# A minibinder against the sheet and helices of a putative endonuclease

Target, a putative endonuclease from Algoriphagus (possibly a single domain of it): MDEFVVYILFSPSTGKTYTGMTSDLITRFNFHNFKSTKGFTTRYRPWMVVFVEFFDSKKDALKREKELKSGKGRDWVKNYVLPNFH

Starting binder, 94 residues: EIEEEIEKEAKKKLKKGKIKNIQLEIEFETKKGEEETIKLVLLIPGGDDEEAIEYELRQIKRFLRFFRRLREELAKDEDILPNIKLSYKIEEVE

In silico complex, binder last:
Amino acid sequence: MDEFVVYILFSPSTGKTYTGMTSDLITRFNFHNFKSTKGFTTRYRPWMVVFVEFFDSKKDALKREKELKSGKGRDWVKNYVLPNFH
Amino acid sequence: EIEEEIEKEAKKKLKKGKIKNIQLEIEFETKKGEEETIKLVLLIPGGDDEEAIEYELRQIKRFLRFFRRLREELAKDEDILPNIKLSYKIEEVE
């Protein structure tokens, strides 16, 4: 069973977003946040996962990732996603 | 398990077209005394036909599975205290 995830991270402290696609969200998230206790930094937390979408095919996931990285995608995140968070 | 409770509530509200997003939160302390929060959000685009509801329910189930795996990884981390707190919010439209 193949599972592909398109995701967006948001850092409230820096205002930065990151859009990615992975076939293993747990491993990707663990690598950034839990691979070792020395790798956790409180100054960039909380990293919020403000969007996830799951796909059965890599092709569809890559297409969606490309849409979200486009100008329309960034506008959508800024106007519809981020205002839901305080 | 908290995920089963969330899924049951989400199914009810989704059939009514009432969900804007689902927010999940994990609060924990490290052995160094640091308090940490992880927040996960699934946005529900909306749609009231059966195909849209079925799609969103699959997304919700996958989201809850990720949440469970993440909290289990935290619970077995030797540098994290066992006082992990879980909370959720299903934010409704209007």
């Amino acid at each position: 069973m193949d599972e592909f995830v398109v995701y967006i991270l948001f850092s409230p402290s820096t205002g930065k977003t990151y859009t990615g696609m992975t076939s293993d969200l747990i491993t990707r998230f663990n690598f950034h946040n839990f691979k070792s206790t020395k790798g956790f930094t409180t100054r960039y937390r909380p990293w919020m996962v403000v969007f996830v979408e799951f796909f059965d095919s890599k092709k569809d996931a890559l297409k969606r990732e490309k849409e979200l990285k486009s100008g329309k995608g960034r506008d959508w995140v800024k106007n519809y996603v981020l205002p839901n968070f305080h | 398990e908290i995920e089963e409770e969330i899924e049951k509530e989400a199914k009810k509200k989704l059939k009514k077209g009432k969900i804007k997003n689902i927010q999940l939160e994990i609060e924990f302390e490290t052995k160094k005394g640091e308090e940490e929060t992880i927040k996960l959000v699934l946005l529900i685009p909306g749609g009231d036909d059966e195909e849209a509801i079925e799609y969103e329910l699959r997304q919700i189930k996958r989201f809850l599975r990720f949440f469970r795996r993440l909290r289990e990884e935290l619970a077995k981390d030797e540098d994290i205290l066992p006082n992990i707190k879980l909370s959720y919010k299903i934010e409704e439209v209007e």

The site was largely hydrophobic, spanning a target strand from Met48 to Phe55 and helical residues on either side, including Leu25, Ile26, Phe34 and Val81. The binder's second strand paired with the target's backbone at Val49. Its second helix lay over the target's Val52, Phe54, Leu25 and Ile26, with salt bridges to Glu3 and Asp56.

All structures and binding effects here are model predictions, not experimental findings. Each mutant was made from the running best, initially the starting binder, and compared with it.

## The ends of the second strand

In terms of binding the target, changing glutamate 36 to glutamine and leucine 43 to valine was predicted to leave the binder on par with the starting design. Position 36 lost its charge and its salt bridge to the target's Arg45. Leu43 had rested against the target's Phe51 and Val81, whereas the shorter valine only grazed Val50, Val81 and Asn84. Neither original contact seemed essential.

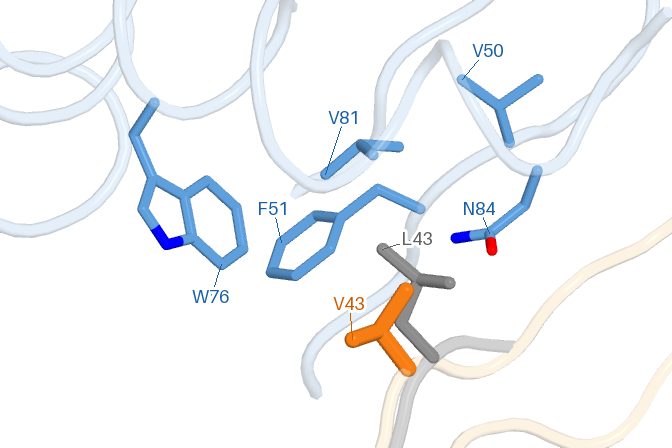
Leucine 43 to valine near the target's Phe51 and Val81, with the old side chain gray, the new one orange and target residues blue. These views use one predicted model apiece and draw its polar contacts as dashes; a bond that most other predictions lack is treated as absent in the text.

After glutamate 34 and glutamate 36 were both changed to asparagine, the predicted affinity was about the same. Binder position 34 made no lasting contact in either form. The salt bridge from position 36 to the target's Arg45 was again dispensable, perhaps because water competes well for such charge pairs.

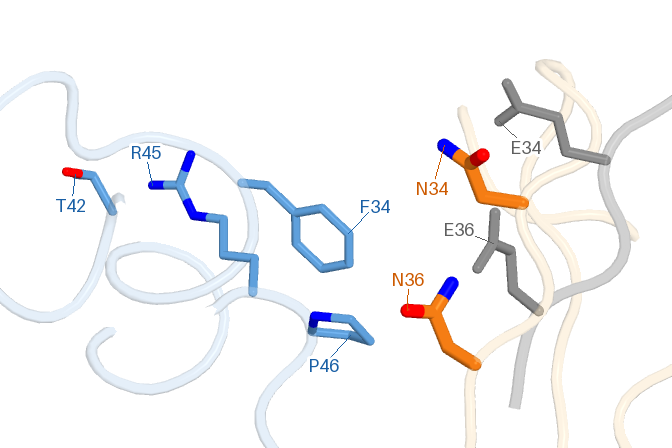
Glutamates 34 and 36 to asparagine, with the target's Phe34, Thr42, Arg45 and Pro46.

## Hydrophobic contacts of the helix and strand

The leucine 74 to isoleucine mutant was judged by the model to bind about as well as the running best. Leu74, in the second helix, had touched the target's Phe34. Isoleucine, which branches closer to the backbone, did not, and the binder's Ile38 also lost contact with that ring. This patch apparently contributed little.

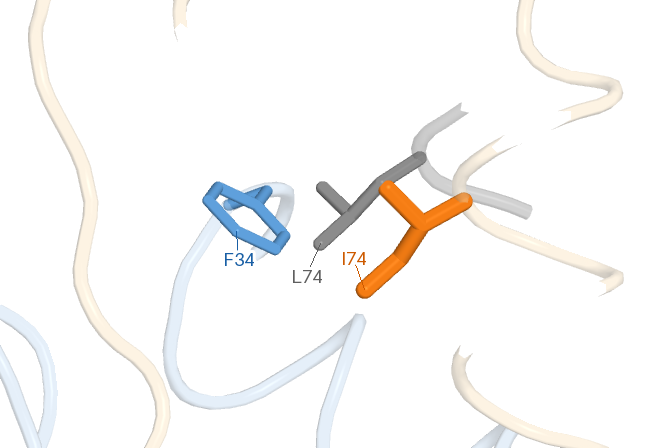
Leucine 74 to isoleucine beside the target's Phe34.

Changing leucine 42 to alanine, in the second strand, left modelled binding level with the running best. Alanine's methyl group could not reach the target's Val52 as leucine had, and the binder's Glu36 lost its salt bridge. The binder's Phe63 also covered Val52, which may explain the tolerance. The starting design remained the running best.

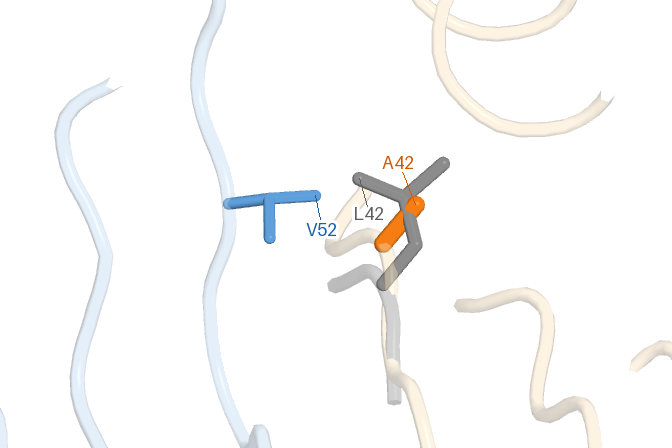
Leucine 42 to alanine beside the target's Val52.

After phenylalanine 66 was changed to leucine, the predicted affinity was higher, and this mutant became the running best. Both side chains lay against the target's Leu25 and Ile26, while the binder's Arg69 gained a salt bridge to the target's Asp24. A smaller aliphatic group may have let the second helix settle more comfortably against these aliphatic partners.

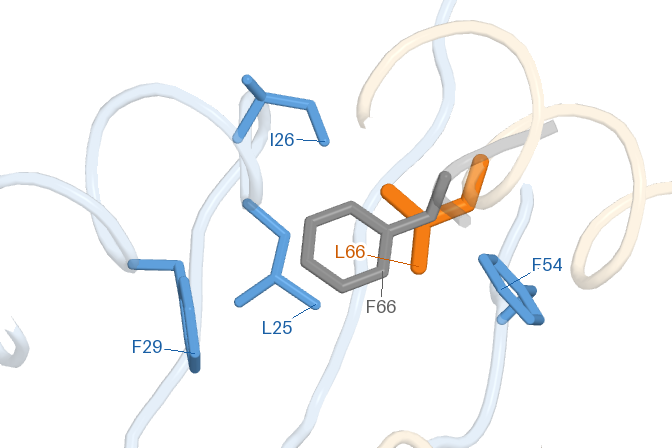
Phenylalanine 66 to leucine, with the target's Leu25, Ile26, Phe29 and Phe54.

The phenylalanine 63 to leucine mutant was predicted to bind worse than the running best. Phe63 had bridged the target's Val52 and Phe54, but leucine reached only Phe54. A new backbone hydrogen bond between the binder's Val41 and the target's Val52 did not compensate. The substitution that had helped one helical turn away thus hurt here, probably because spanning both partners took a broad ring.

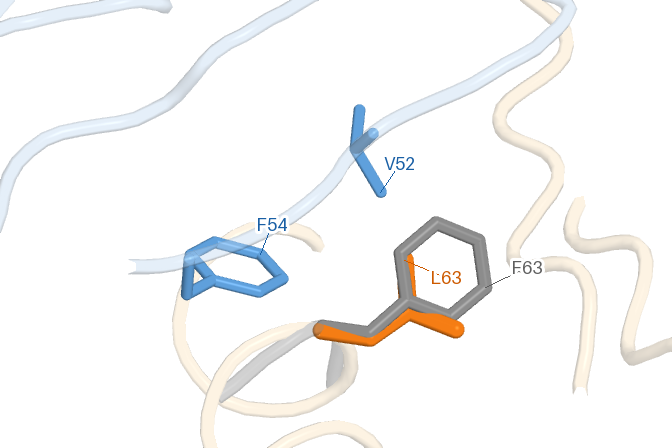
Phenylalanine 63 to leucine, with the target's Val52 and Phe54.

## The paired strand and its surroundings

Changing isoleucine 19 to leucine and valine 41 to glycine made the binder superior in predicted binding, and both substitutions were carried forward. Position 19, in a loop, stayed clear of the target. Gly41 kept the backbone hydrogen bond to the target's Val49 but gave up valine's contacts with Val50 and Phe85.

Meanwhile the binder's Gln23 reached the target's Phe85 and hydrogen-bonded to the backbone of Asn84, and the binder's Leu43 left Phe51. Removing the valine side chain may have made room for this rearrangement, although neither substitution was tested alone.

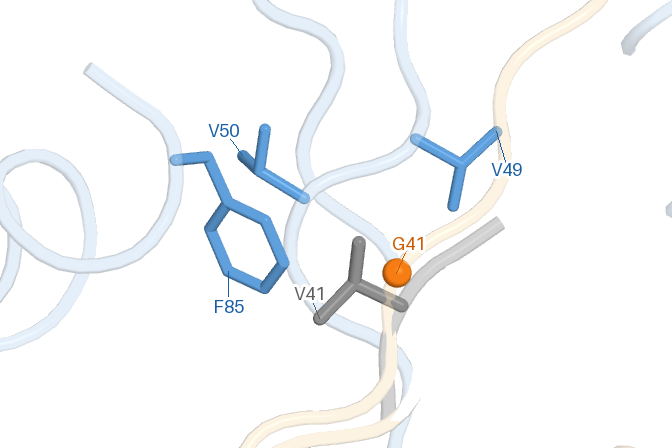
Valine 41 to glycine, with the target's Val49, Val50 and Phe85.

After glutamate 36 was changed to arginine, the computed affinity was essentially unchanged. By now Glu36 had no persistent partner. The longer arginine leaned on the target's Phe34, but neither that contact nor the charge reversal brought an evident benefit.

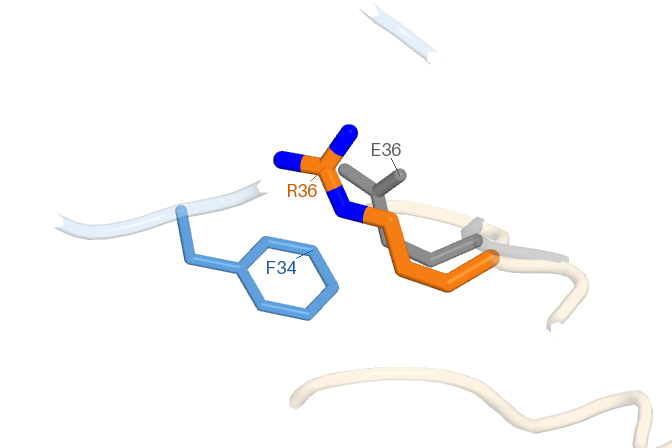
Glutamate 36 to arginine beside the target's Phe34.

The mutant combining lysine 39 to tyrosine with arginine 69 to valine was judged a weaker binder in the prediction. Tyr39 kept lysine's contact with the target's Met48 and its backbone bond to Val49, and added Phe85. Val69, in the second helix, only brushed the target's Ile26, which arginine had covered. The loss could have reflected the shorter, uncharged helix residue, an awkward tyrosine, or both.

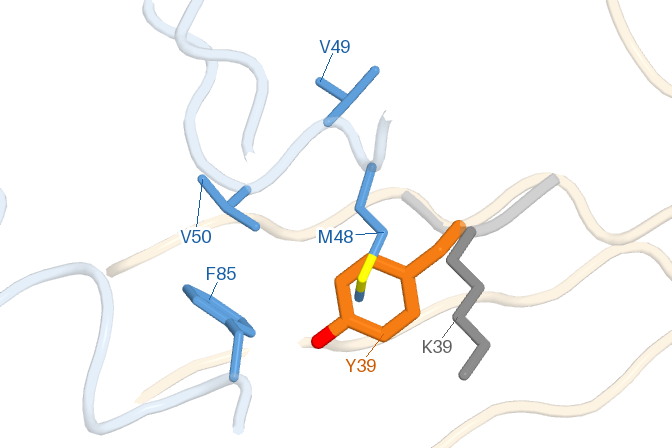
Lysine 39 to tyrosine, with the target's Met48, Val49, Val50 and Phe85.

Changing lysine 11 to glutamate and glutamate 36 to arginine left predicted binding on par with the running best. Position 11, in the first helix, was away from the interface, and Arg36 again met the target's Phe34. Neither charge appeared to matter much.

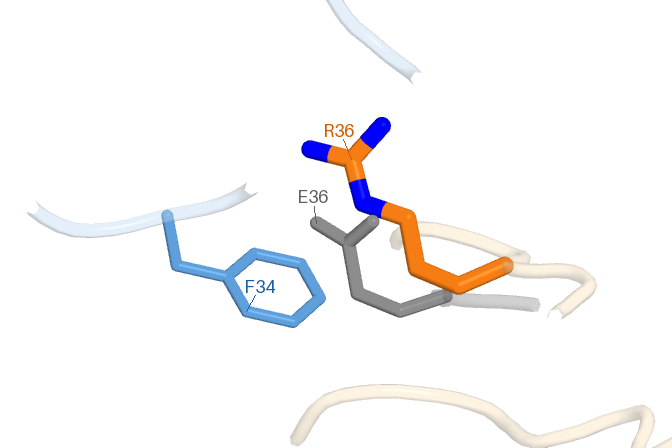
Glutamate 36 to arginine, with the target's Phe34.

After lysine 39 was changed to leucine and glycine 41 to histidine, the modelled affinity was lower. Leu39 kept lysine's contacts and added the target's Phe85. His41 touched the target's Val50, Asn84 and Phe85, but traded the backbone pairing with Val49 for a hydrogen bond to Val50's backbone. The binder's Arg65 also lost its salt bridge to the target's Glu3. A bulky residue at 41 may have disturbed the strand pairing, though the leucine could not be excluded as a cause.

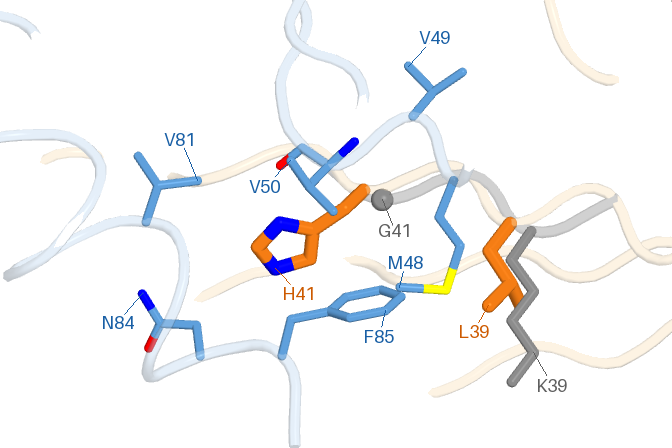
Glycine 41 to histidine and lysine 39 to leucine, with the target's Met48, Val49, Val50, Asn84 and Phe85.

## The helix face and the strand tip

The mutant combining glutamine 59 to arginine with leucine 66 to asparagine was predicted to bind far worse than the running best. Arg59 still lay against the target's Phe54, but its hydrogen bond moved from that residue's backbone to Val52's. Asn66 kept the target's Ile26, lost Leu25 and hydrogen-bonded to Glu3.

The damage spread along the binder's helix, as Arg62 lost its salt bridge to the target's Glu3 and Phe63 lost Val52. Placing a polar amide on a hydrophobic patch is usually costly, but its effect could not be separated from the arginine's.

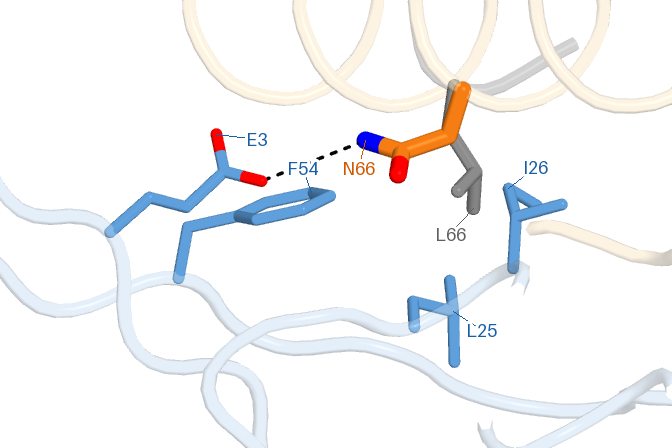
Leucine 66 to asparagine, with the target's Glu3, Leu25, Ile26 and Phe54.

Changing leucine 43 to serine gave computed binding comparable to that of the running best. Leucine had been lying against the target's Trp76, Val81 and Asn84, whereas serine made only glancing contacts. The binder's Asn21 gained contact with the target's Asn84, and the backbone of its Ile44 hydrogen-bonded to the target's Tyr80, possibly offsetting the loss.

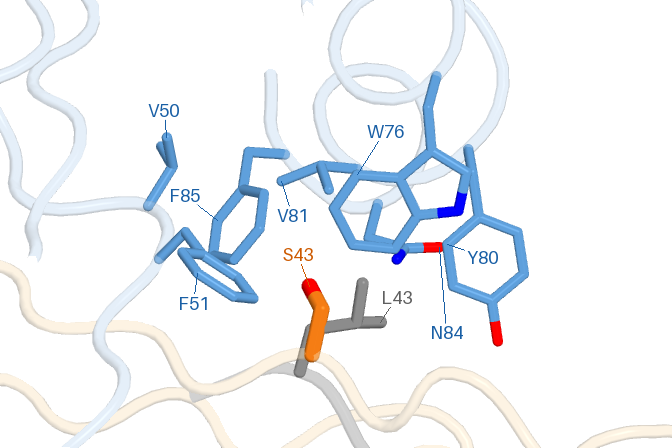
Leucine 43 to serine, with the target's Phe51, Trp76, Tyr80, Val81 and Asn84.

After leucine 70 was changed to tyrosine, the predicted affinity rose, making this mutant the running best. At this stage Leu70, in the second helix, touched only the target's Ile26. Tyrosine kept that contact, extended to Phe29 and Asn30, and hydrogen-bonded to Asn30. A large ring with a polar tip seemed well suited to this mixed surface.

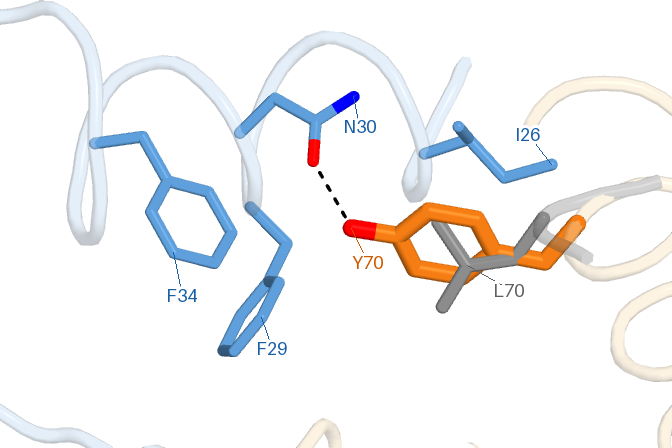
Leucine 70 to tyrosine, with the target's Ile26, Phe29, Asn30 and Phe34.

The mutant combining leucine 43 to isoleucine with glutamine 59 to asparagine was judged worse in modelled binding. Ile43 exchanged the target's Trp76 for Phe85 while keeping Val81 and Asn84. Asn59, one methylene shorter than glutamine, lost the hydrogen bond to the backbone of the target's Phe54 and scarcely reached that residue. Given the earlier tolerance at 43, this shortening was the likelier cause.

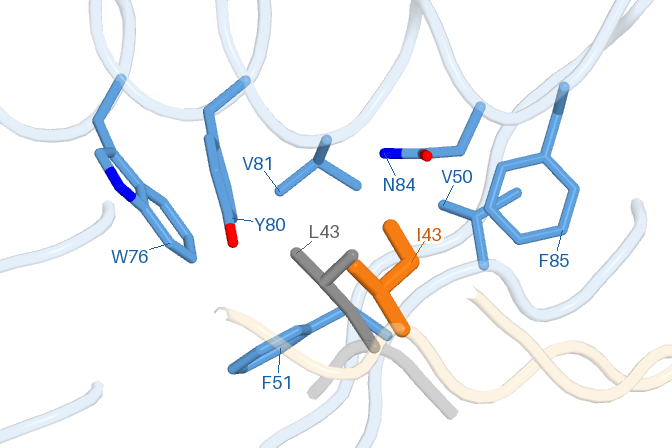
Leucine 43 to isoleucine, with the target's Trp76, Val81, Asn84 and Phe85.

## The strands facing the target's C-terminal region

Changing asparagine 21 to glutamine and leucine 42 to isoleucine left the binder level with the running best in predicted binding. In the first strand, Gln21 turned a glancing contact with the target's Asn84 into a closer one with a hydrogen bond to its backbone, and the binder's Lys20 also reached Asn84. Ile42 sat more firmly on the target's Val52 than leucine had. The contacts did not explain the lack of gain.

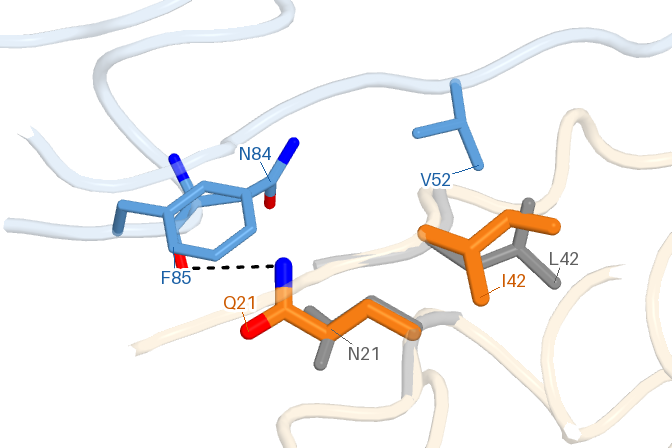
Asparagine 21 to glutamine and leucine 42 to isoleucine, with the target's Val52, Asn84 and Phe85.

After lysine 39 was changed to isoleucine and leucine 43 to alanine, the computed affinity was higher, and both substitutions entered the running best. Ile39 retained the target's Met48 and the Val49 backbone bond, and added Phe85. Ala43 met the target's Phe51 and Tyr80 instead of Trp76, Val81 and Asn84. The binder's Asn21, Leu42 and Gln59 gained contacts with the target's Asn84, Val52 and Glu53, respectively, while its Gln23 lost the hydrogen bond to Asn84.

Tyrosine and leucine at 39 had also reached Phe85 in mutants predicted to be weaker, so that contact was no guarantee. Isoleucine's preference for strands, or closer seating allowed by alanine, may have helped.

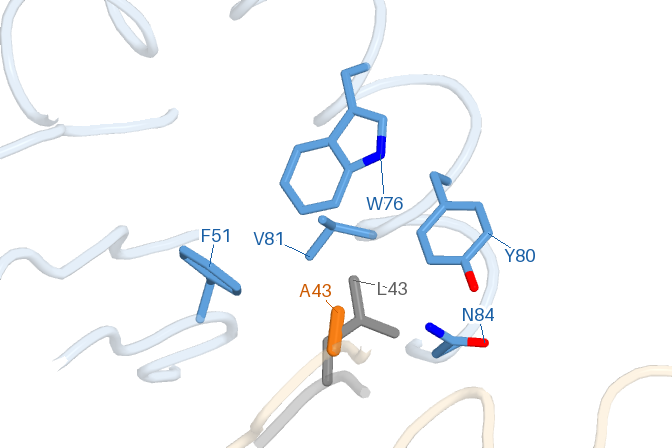
Leucine 43 to alanine, with the target's Phe51, Trp76, Tyr80, Val81 and Asn84.

The alanine 43 to isoleucine mutant was judged equivalent to the running best in predicted binding. Isoleucine kept the target's Phe51 and exchanged Tyr80 for Val81, Asn84 and Phe85. The binder's Asn21 and Gln23 hydrogen-bonded to Asn84, while its Leu42 left the target's Val52. A small residue at 43 therefore seemed unnecessary, pointing tentatively to Ile39 as the source of the preceding gain.

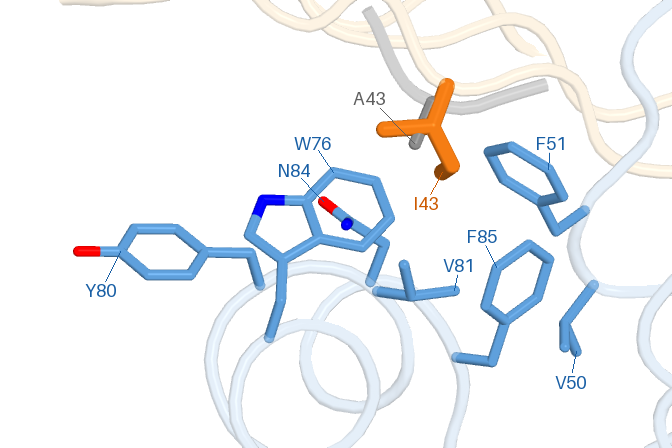
Alanine 43 to isoleucine, with the target's Phe51, Tyr80, Val81, Asn84 and Phe85.

Changing alanine 43 to tyrosine left modelled binding on par with the running best. The ring added the target's Trp76 and Val81 to alanine's partners, and the binder's Lys20 and Gln23 hydrogen-bonded to the target's Asn84. Extra contacts here again brought no clear advantage, so alanine stayed.

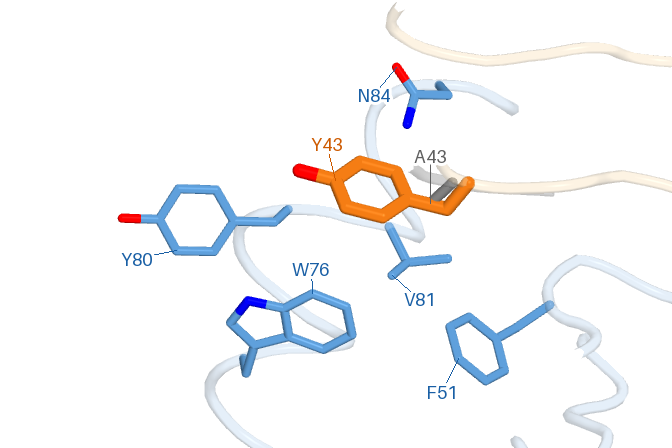
Alanine 43 to tyrosine, with the target's Phe51, Trp76, Tyr80 and Val81.

## The complete interface

The overall best design carried Leu19, Ile39, Gly41, Ala43, Leu66 and Tyr70. It was predicted to bind far better than the starting binder, with a confidently modelled interface.

Final sequence: EIEEEIEKEAKKKLKKGKLKNIQLEIEFETKKGEEETIILGLAIPGGDDEEAIEYELRQIKRFLRLFRRYREELAKDEDILPNIKLSYKIEEVE

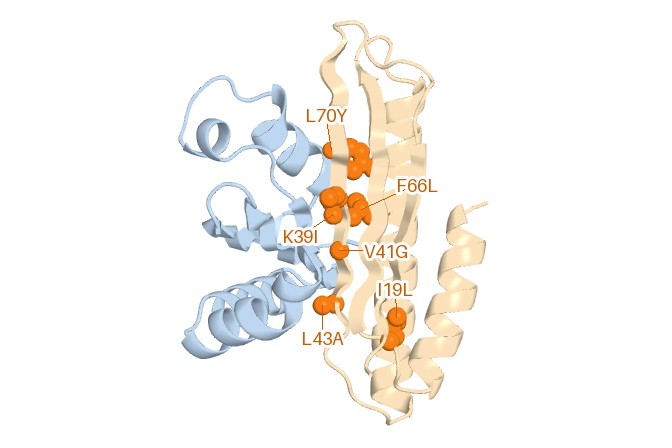
The final complex, with the target pale blue, the binder pale orange and the side chains that differ from the start as orange spheres.

The predictions favored a binder whose second helix fitted the target closely: phenylalanine at 63 across Val52 and Phe54, leucine at 66 against Leu25 and Ile26, and tyrosine at 70 reaching Phe29 and Asn30. The binder's Gln59 bonded to the backbone of the target's Phe54, and its Arg62, never varied, paired with Glu3 and Asp56. On the second strand, the predictions favored backbone pairing with the target's Val49, with isoleucine at 39 and glycine at 41, although each arrived alongside another substitution.

Binder positions 36, 42 and 43 tolerated varied side chains, and extra contacts there offered little by themselves. The predictions argued against shrinking Phe63 to leucine. Less certainly, because the substitutions came in pairs, they also argued against a polar residue at 66, a bulky one at 41, and replacing Gln59 or Arg69.